Reading the interface of a minibinder against a DUF433 protein

The surface this binder covers has two parts: loops that present aromatic side chains and exposed backbone, and a helical face that runs from nonpolar residues into charged ones. It belongs to a DUF433 domain-containing protein from Halomonas zhuhanensis, and the binder is a helical miniprotein of 91 residues. Every structure here is predicted, and every binding outcome is inferred from those predictions rather than measured.

Target sequence: MHGTCFNRVTFDPSIYNGKACIKNSQVPISTIVRKLASGSSAEQLLADNPYLEDKDILQALEYAAVCVTEIDRRRQGTDLT

Starting binder: PSPEEEIEELLRAMEERFAGSPEAARLAREFRREIRRALREARRRGLTSDRAMMREILKVIRRFMPRLSRLDSDDSNVFTPYLAEVGQVFA

Modelled complex:
């Protein structure tokens, strides 16, 4: 069973020096995460960015969650002696 | 550590991370080979600035993104942030 890949994420060298962005809207994932953290609603993000879709916001959050999980995983490889 | 050492460490970490998943491990080895080739070619062409190196790496990553559809969603989702880390080493 295949879940959703990050098929809405792009890394284009001509766009914000390859920063992770949502395709078609070219909004950085970090921008989406920061705006939500500062209190913006998903509805406000969609209204302010007409090319963003609901699924784009979901992928941005899932991408950030995977990043944090992998950072934690690599840190758990630290020797305990 | 140098940018090249950071890239090699990330490439090694990718292969180790996916060692239990044959398709993802194969894709990680393909990615390593293509990154190494791109960096060698950039050096041969005299394209040694951080911006030029970053651009060449991002070209490889862009070609690789569609191949992630070969993986199940869990592997594909973990693979994508590793690609992003490699792409930002020269940033």

At the start, binder helix 3 lies against the target's loops, helix 1 reaches the charged residues, and helix 4 spans both parts. Each variant makes one replacement in the parent, meaning the best design so far, and is judged against it.

1. E85K brings a decline in predicted affinity. In the parent, E85 on helix 4 forms a salt bridge with target R74, whereas the variant cannot be placed on the target with confidence. Lysine reverses the charge, so it probably turns an attraction into a repulsion. E85 stays.

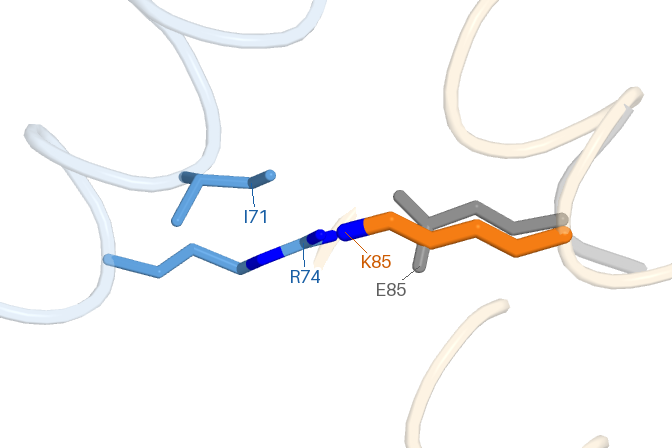
E85K laid onto the parent's pose near target I71 and R74, with the old side chain gray, the new one orange and target residues blue. Each close-up shows one of several predicted models, with close polar atoms joined by dashes; the discussion ignores those that don't recur across predictions.

2. The R17Y variant's engagement with the target is predicted to fade. R17, on helix 1, makes a salt bridge with target E70 and rests against target R73 despite their like charges. Tyrosine yields no reliable binding pose. Losing the salt bridge plausibly costs more than relieving the repulsion gains, and R17 is kept.

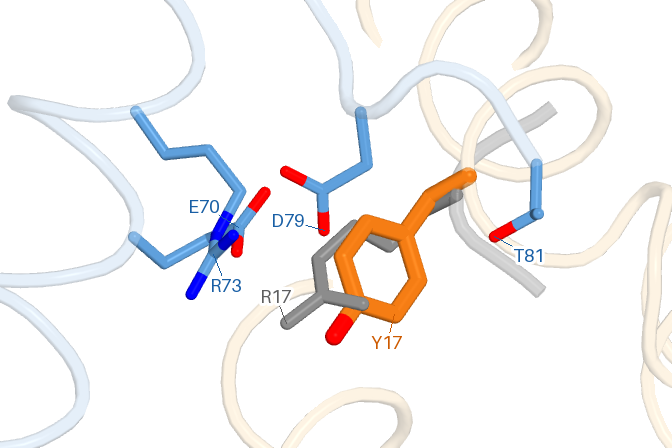
R17Y with target E70, R73, D79 and T81.

3. With Y82W, modelled binding weakens. Y82 on helix 4 lies against target R74, a common pairing of an aromatic ring with arginine. Tryptophan is also aromatic, but its larger ring system may fit this spot poorly. The variant's placement is too uncertain to confirm that, and the parent stands.

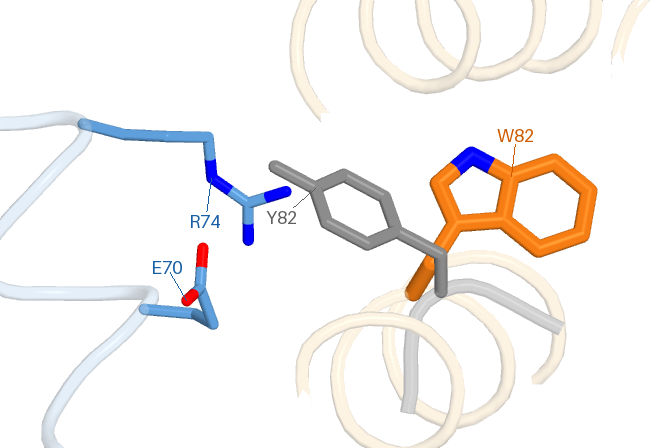
Y82W overlaid on the parent's pose, beside target E70 and R74.

4. The L71R variant shows poorer predicted binding and is set aside. L71 sits in a binder loop with no consistent target contact, and the arginine version has no dependable pose, so contacts do not explain the loss. A charge here might disturb the loop leading into helix 4.

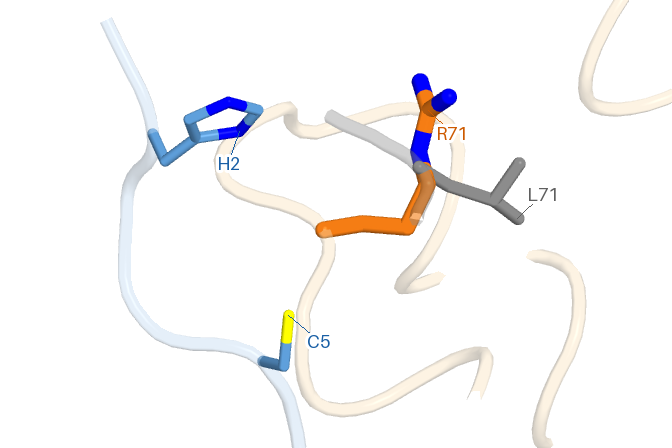
L71R laid onto the parent's pose, with target H2 and C5.

5. Given S76D, affinity for the target is expected to decrease. S76 on helix 4 sits against target C5, and with aspartate the complex becomes uncertain. A carboxylate is costly to withdraw from water and may suit this contact less than a small neutral side chain does. Serine remains.

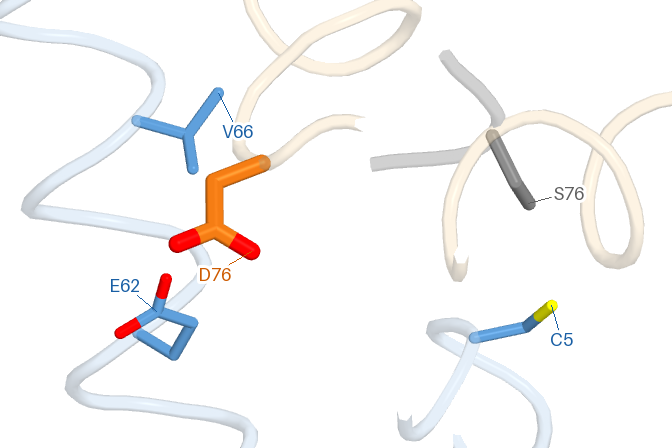
S76D superimposed on the parent's pose, near target C5, E62 and V66.

6. A84G brings a large improvement in predicted affinity. A84 on helix 4 presses against target F11, while glycine only grazes F11 and Y63. New packing appears elsewhere: binder R17 and Y82 both meet target E70, and binder P81 meets target F6. Glycine usually destabilizes a helix, but removing the methyl group may let the surrounding surfaces settle closer together. This variant becomes the parent.

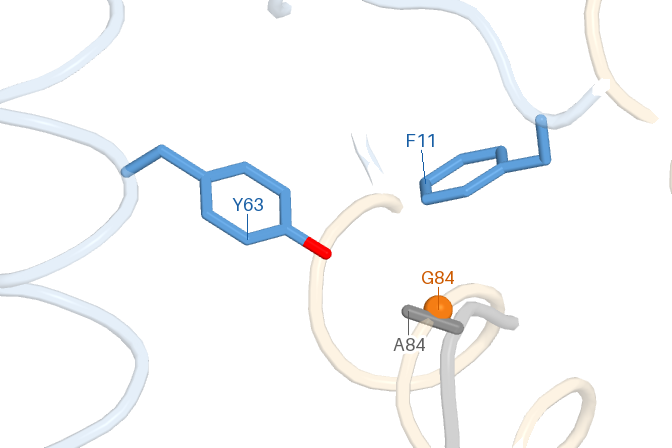
A84G with target F11 and Y63.

7. The R70H variant's engagement is predicted to remain about steady. Neither arginine nor histidine at this helix 3 position holds a contact with the target. A hydrogen bond from binder R51 to target N17 disappears, apparently at little cost. The parent keeps R70.

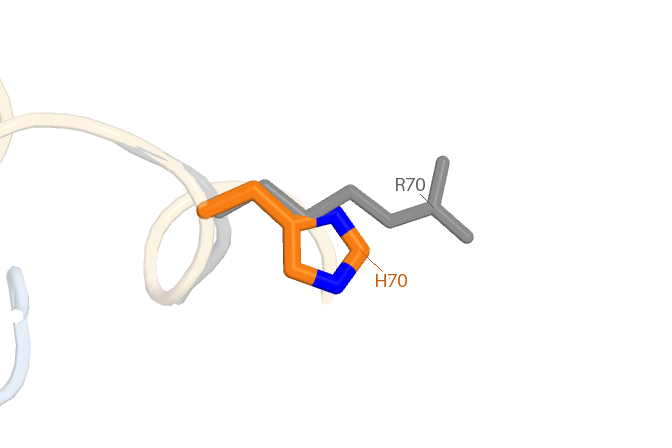
R70H, with no target residue near enough to draw.

8. With L10M, computed binding weakens sharply. L10 on helix 1 only brushes target R74, yet methionine leaves the binder without a trustworthy pose. So light a contact hardly accounts for the loss. Leucine may instead support the binder's own helix packing in a way that a flexible, unbranched chain cannot. L10 is retained.

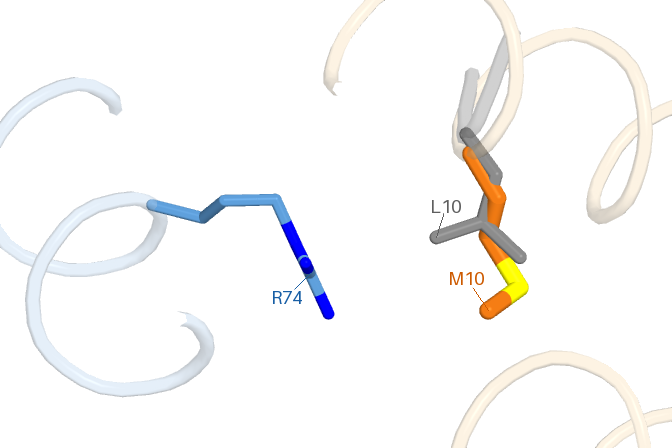
L10M overlaid on the parent's pose, near target R74.

9. The P81M variant shows essentially unchanged predicted binding. P81 on helix 4 touches target F6, Y63, V66 and C67. Methionine keeps the last two and reaches E70. Binder R62 gains a salt bridge with target D12, and binder N77 a hydrogen bond to the backbone of target F6. However, binder Y82 loses its packing with target E70 and its hydrogen bond to R74, and binder R51 releases target N17. Gains and losses seem to cancel, so the parent is unchanged.

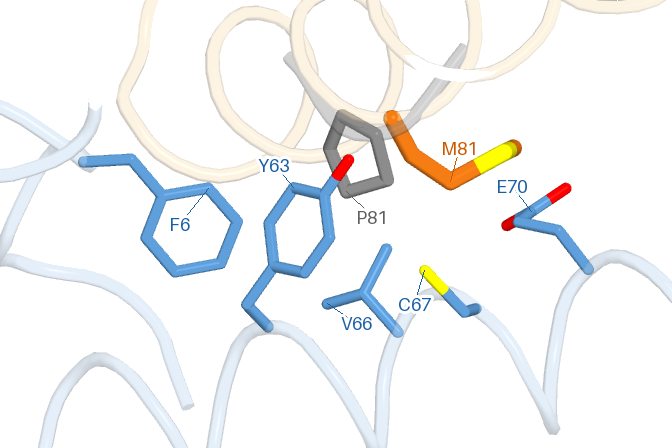
P81M among target F6, Y63, V66, C67 and E70.

10. Given L10K, affinity is expected to fall steeply. Leucine's glancing contact with target R74 again gives way to an uncertain complex. Lysine could repel that arginine, but neutral methionine also fares badly, so a need for leucine's shape better fits both results. The replacement is dropped.

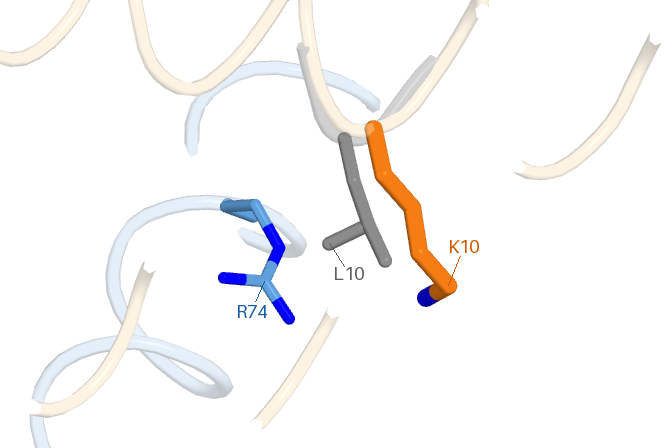
L10K laid onto the parent's pose, near target R74.

11. L58Y improves predicted affinity over the parent. L58 on helix 3 lies against target P13 and G18. Tyrosine keeps both contacts, extends to target F11 and forms a hydrogen bond to the backbone of G18. A ring tipped with a hydroxyl suits a loop offering both nonpolar surface and exposed backbone. This seems to outweigh the lost packing of binder I61 with target F11 and the lost hydrogen bonds from binder R51 and Q88 to target N17 and G18, respectively. The parent is now L58Y/A84G.

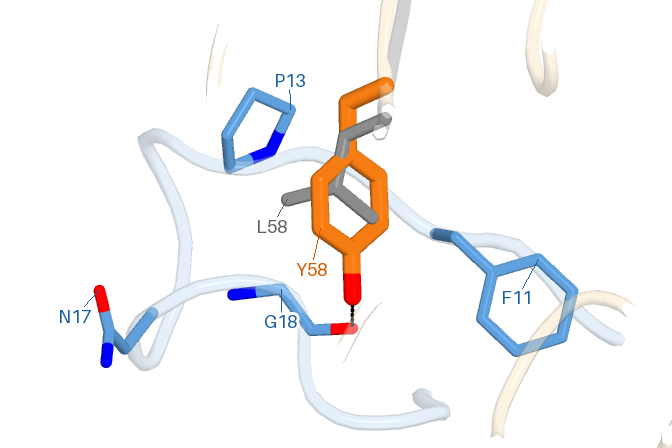
L58Y with target F11, P13, N17 and G18.

12. The P81V variant's engagement is predicted to intensify. Valine gives up proline's contact with target F6 but holds Y63, V66 and C67. Binder N77 gains a hydrogen bond to the backbone of target T4 and binder Q88 recovers its bond to target G18, while binder S76 leaves target C5. A compact nonpolar side chain may fit this patch better than the longer methionine, and valine supplies helix 4 with the backbone NH that proline lacks. The parent becomes L58Y/P81V/A84G.

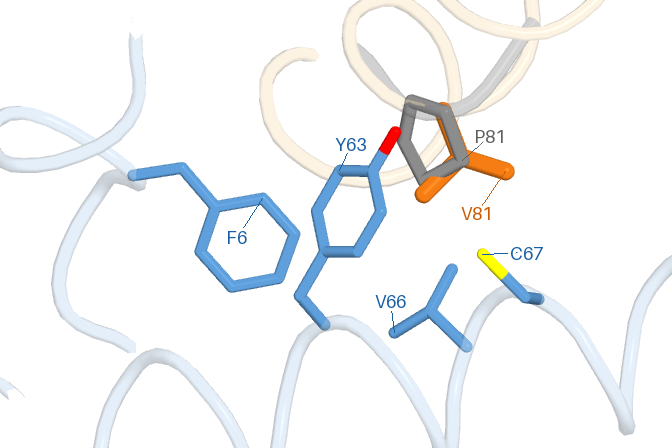
P81V with target F6, Y63, V66 and C67.

13. With E23A, modelled binding holds roughly steady. Position 23 is on helix 2, away from the target, and neither side chain makes a lasting contact. Its charge appears to matter little to the interface, and the replacement is not carried forward.

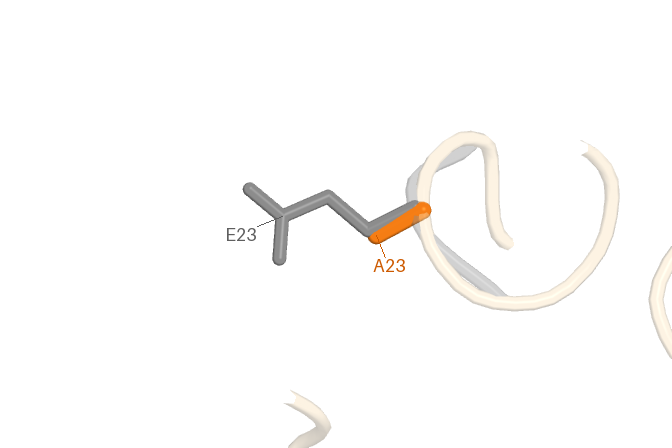
E23A, with no target residue within drawing distance.

14. The R62A variant shows about the same predicted binding. R62 on helix 3 pairs with target D12 in the starting design, but in the current parent it has no stable partner on the target, and neither does alanine. Meanwhile, binder Q88 trades its hydrogen bond to target G18 for packing against K19. The arginine seems dispensable here, though it stays.

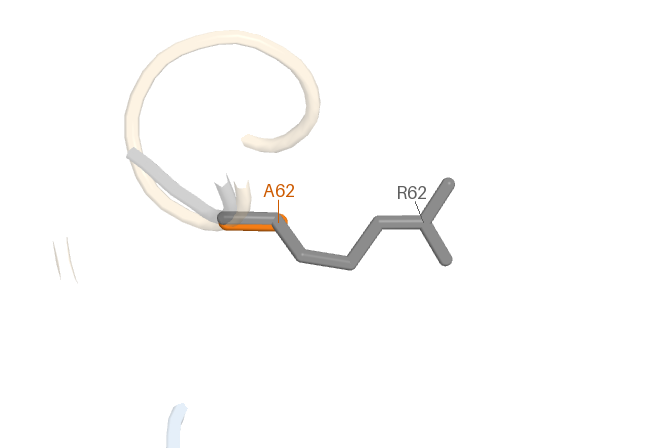
R62A, with no target residue close enough to show.

15. Given I57V, affinity is expected to stay about where it is. Neither isoleucine nor the shorter valine at this helix 3 position consistently touches the target. Binder A13 loses contact with target R74, with little apparent consequence. I57 remains in the parent.

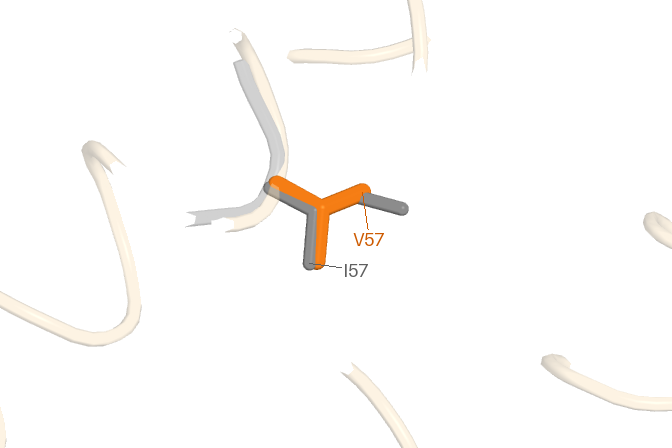
I57V, with no target residue in drawing range.

16. D50N brings no real departure from the parent's predicted affinity. The replacement removes a charge from helix 3 while preserving size, and neither residue steadily engages the target. Binder M54 slips off target P13, which seems to be tolerated. D50 is kept.

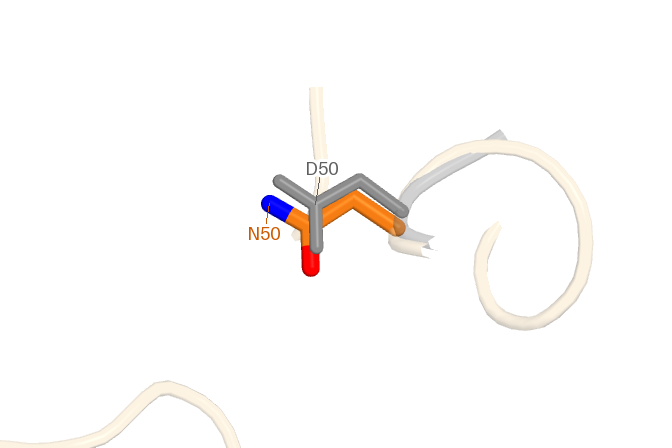
D50N, with no target residue near enough to appear.

17. The M65F variant's engagement is predicted to weaken. Both side chains reach from helix 3 to target F11, but with phenylalanine, binder Y58 shifts toward target D12 and loses its packing and hydrogen bond at G18. Binder A13 also leaves target R74. The rigid ring may preserve its own contact at the expense of the tyrosine's position. Methionine stays.

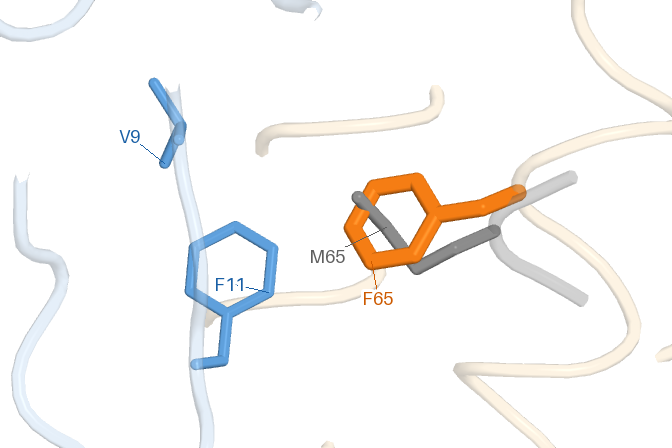
M65F with target V9 and F11.

18. With M65P, computed binding weakens. Proline loses methionine's contact with target F11 and may distort helix 3. Binder Y58 again abandons target G18 for D12, and binder R17 stops packing against target E70. Both replacements at position 65 disturb the same tyrosine, which suggests that methionine helps keep helix 3 aligned with the target loop. The parent stands.

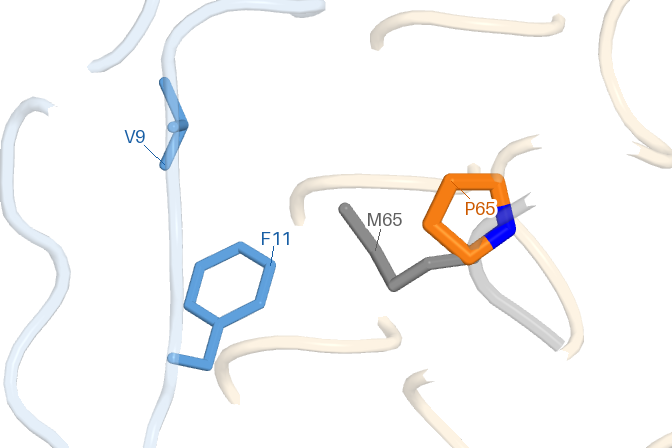
M65P with target V9 and F11.

The best design overall is L58Y/P81V/A84G. Its interface is modelled with confidence, and it is predicted to bind far better than the starting binder.

Final binder: PSPEEEIEELLRAMEERFAGSPEAARLAREFRREIRRALREARRRGLTSDRAMMREIYKVIRRFMPRLSRLDSDDSNVFTVYLGEVGQVFA

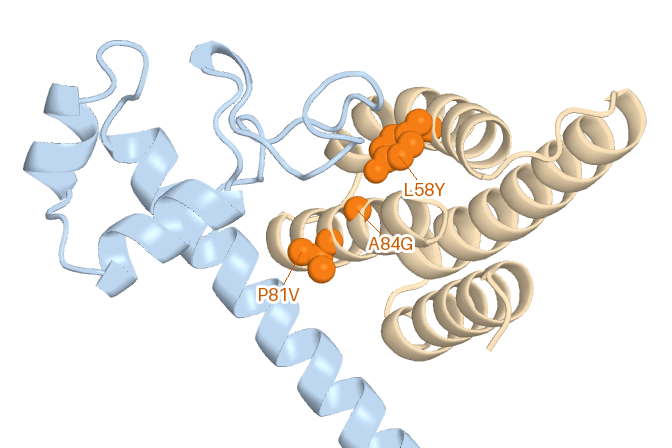
The whole final complex, with the target pale blue, the binder pale orange and the side chains that differ from the start as orange spheres.

Along the target's loops, the predictions favor nonpolar packing combined with hydrogen bonds to the backbone. Tyrosine at binder position 58 does both, covering target F11 and P13 and bonding to G18, while a flexible methionine at 65 also meets F11. Binder S73, N77 and Q88 add bonds to the target backbone, although no variant tests them directly. Where helix 4 crosses the nonpolar surface, the favored residues are small: glycine at 84 opposite target F11, and valine at 81 against target Y63, V66 and C67.

At the charged end of the site, the predictions favor complementary partners, with binder R17 facing target E70, and binder E85 and Y82 facing target R74. They disfavor removing those salt bridges, enlarging binder Y82 to tryptophan, placing aspartate at 76, or putting phenylalanine or proline at 65. They also favor keeping binder L10 and L71, whose replacement is costly even though they make little or no contact with the target.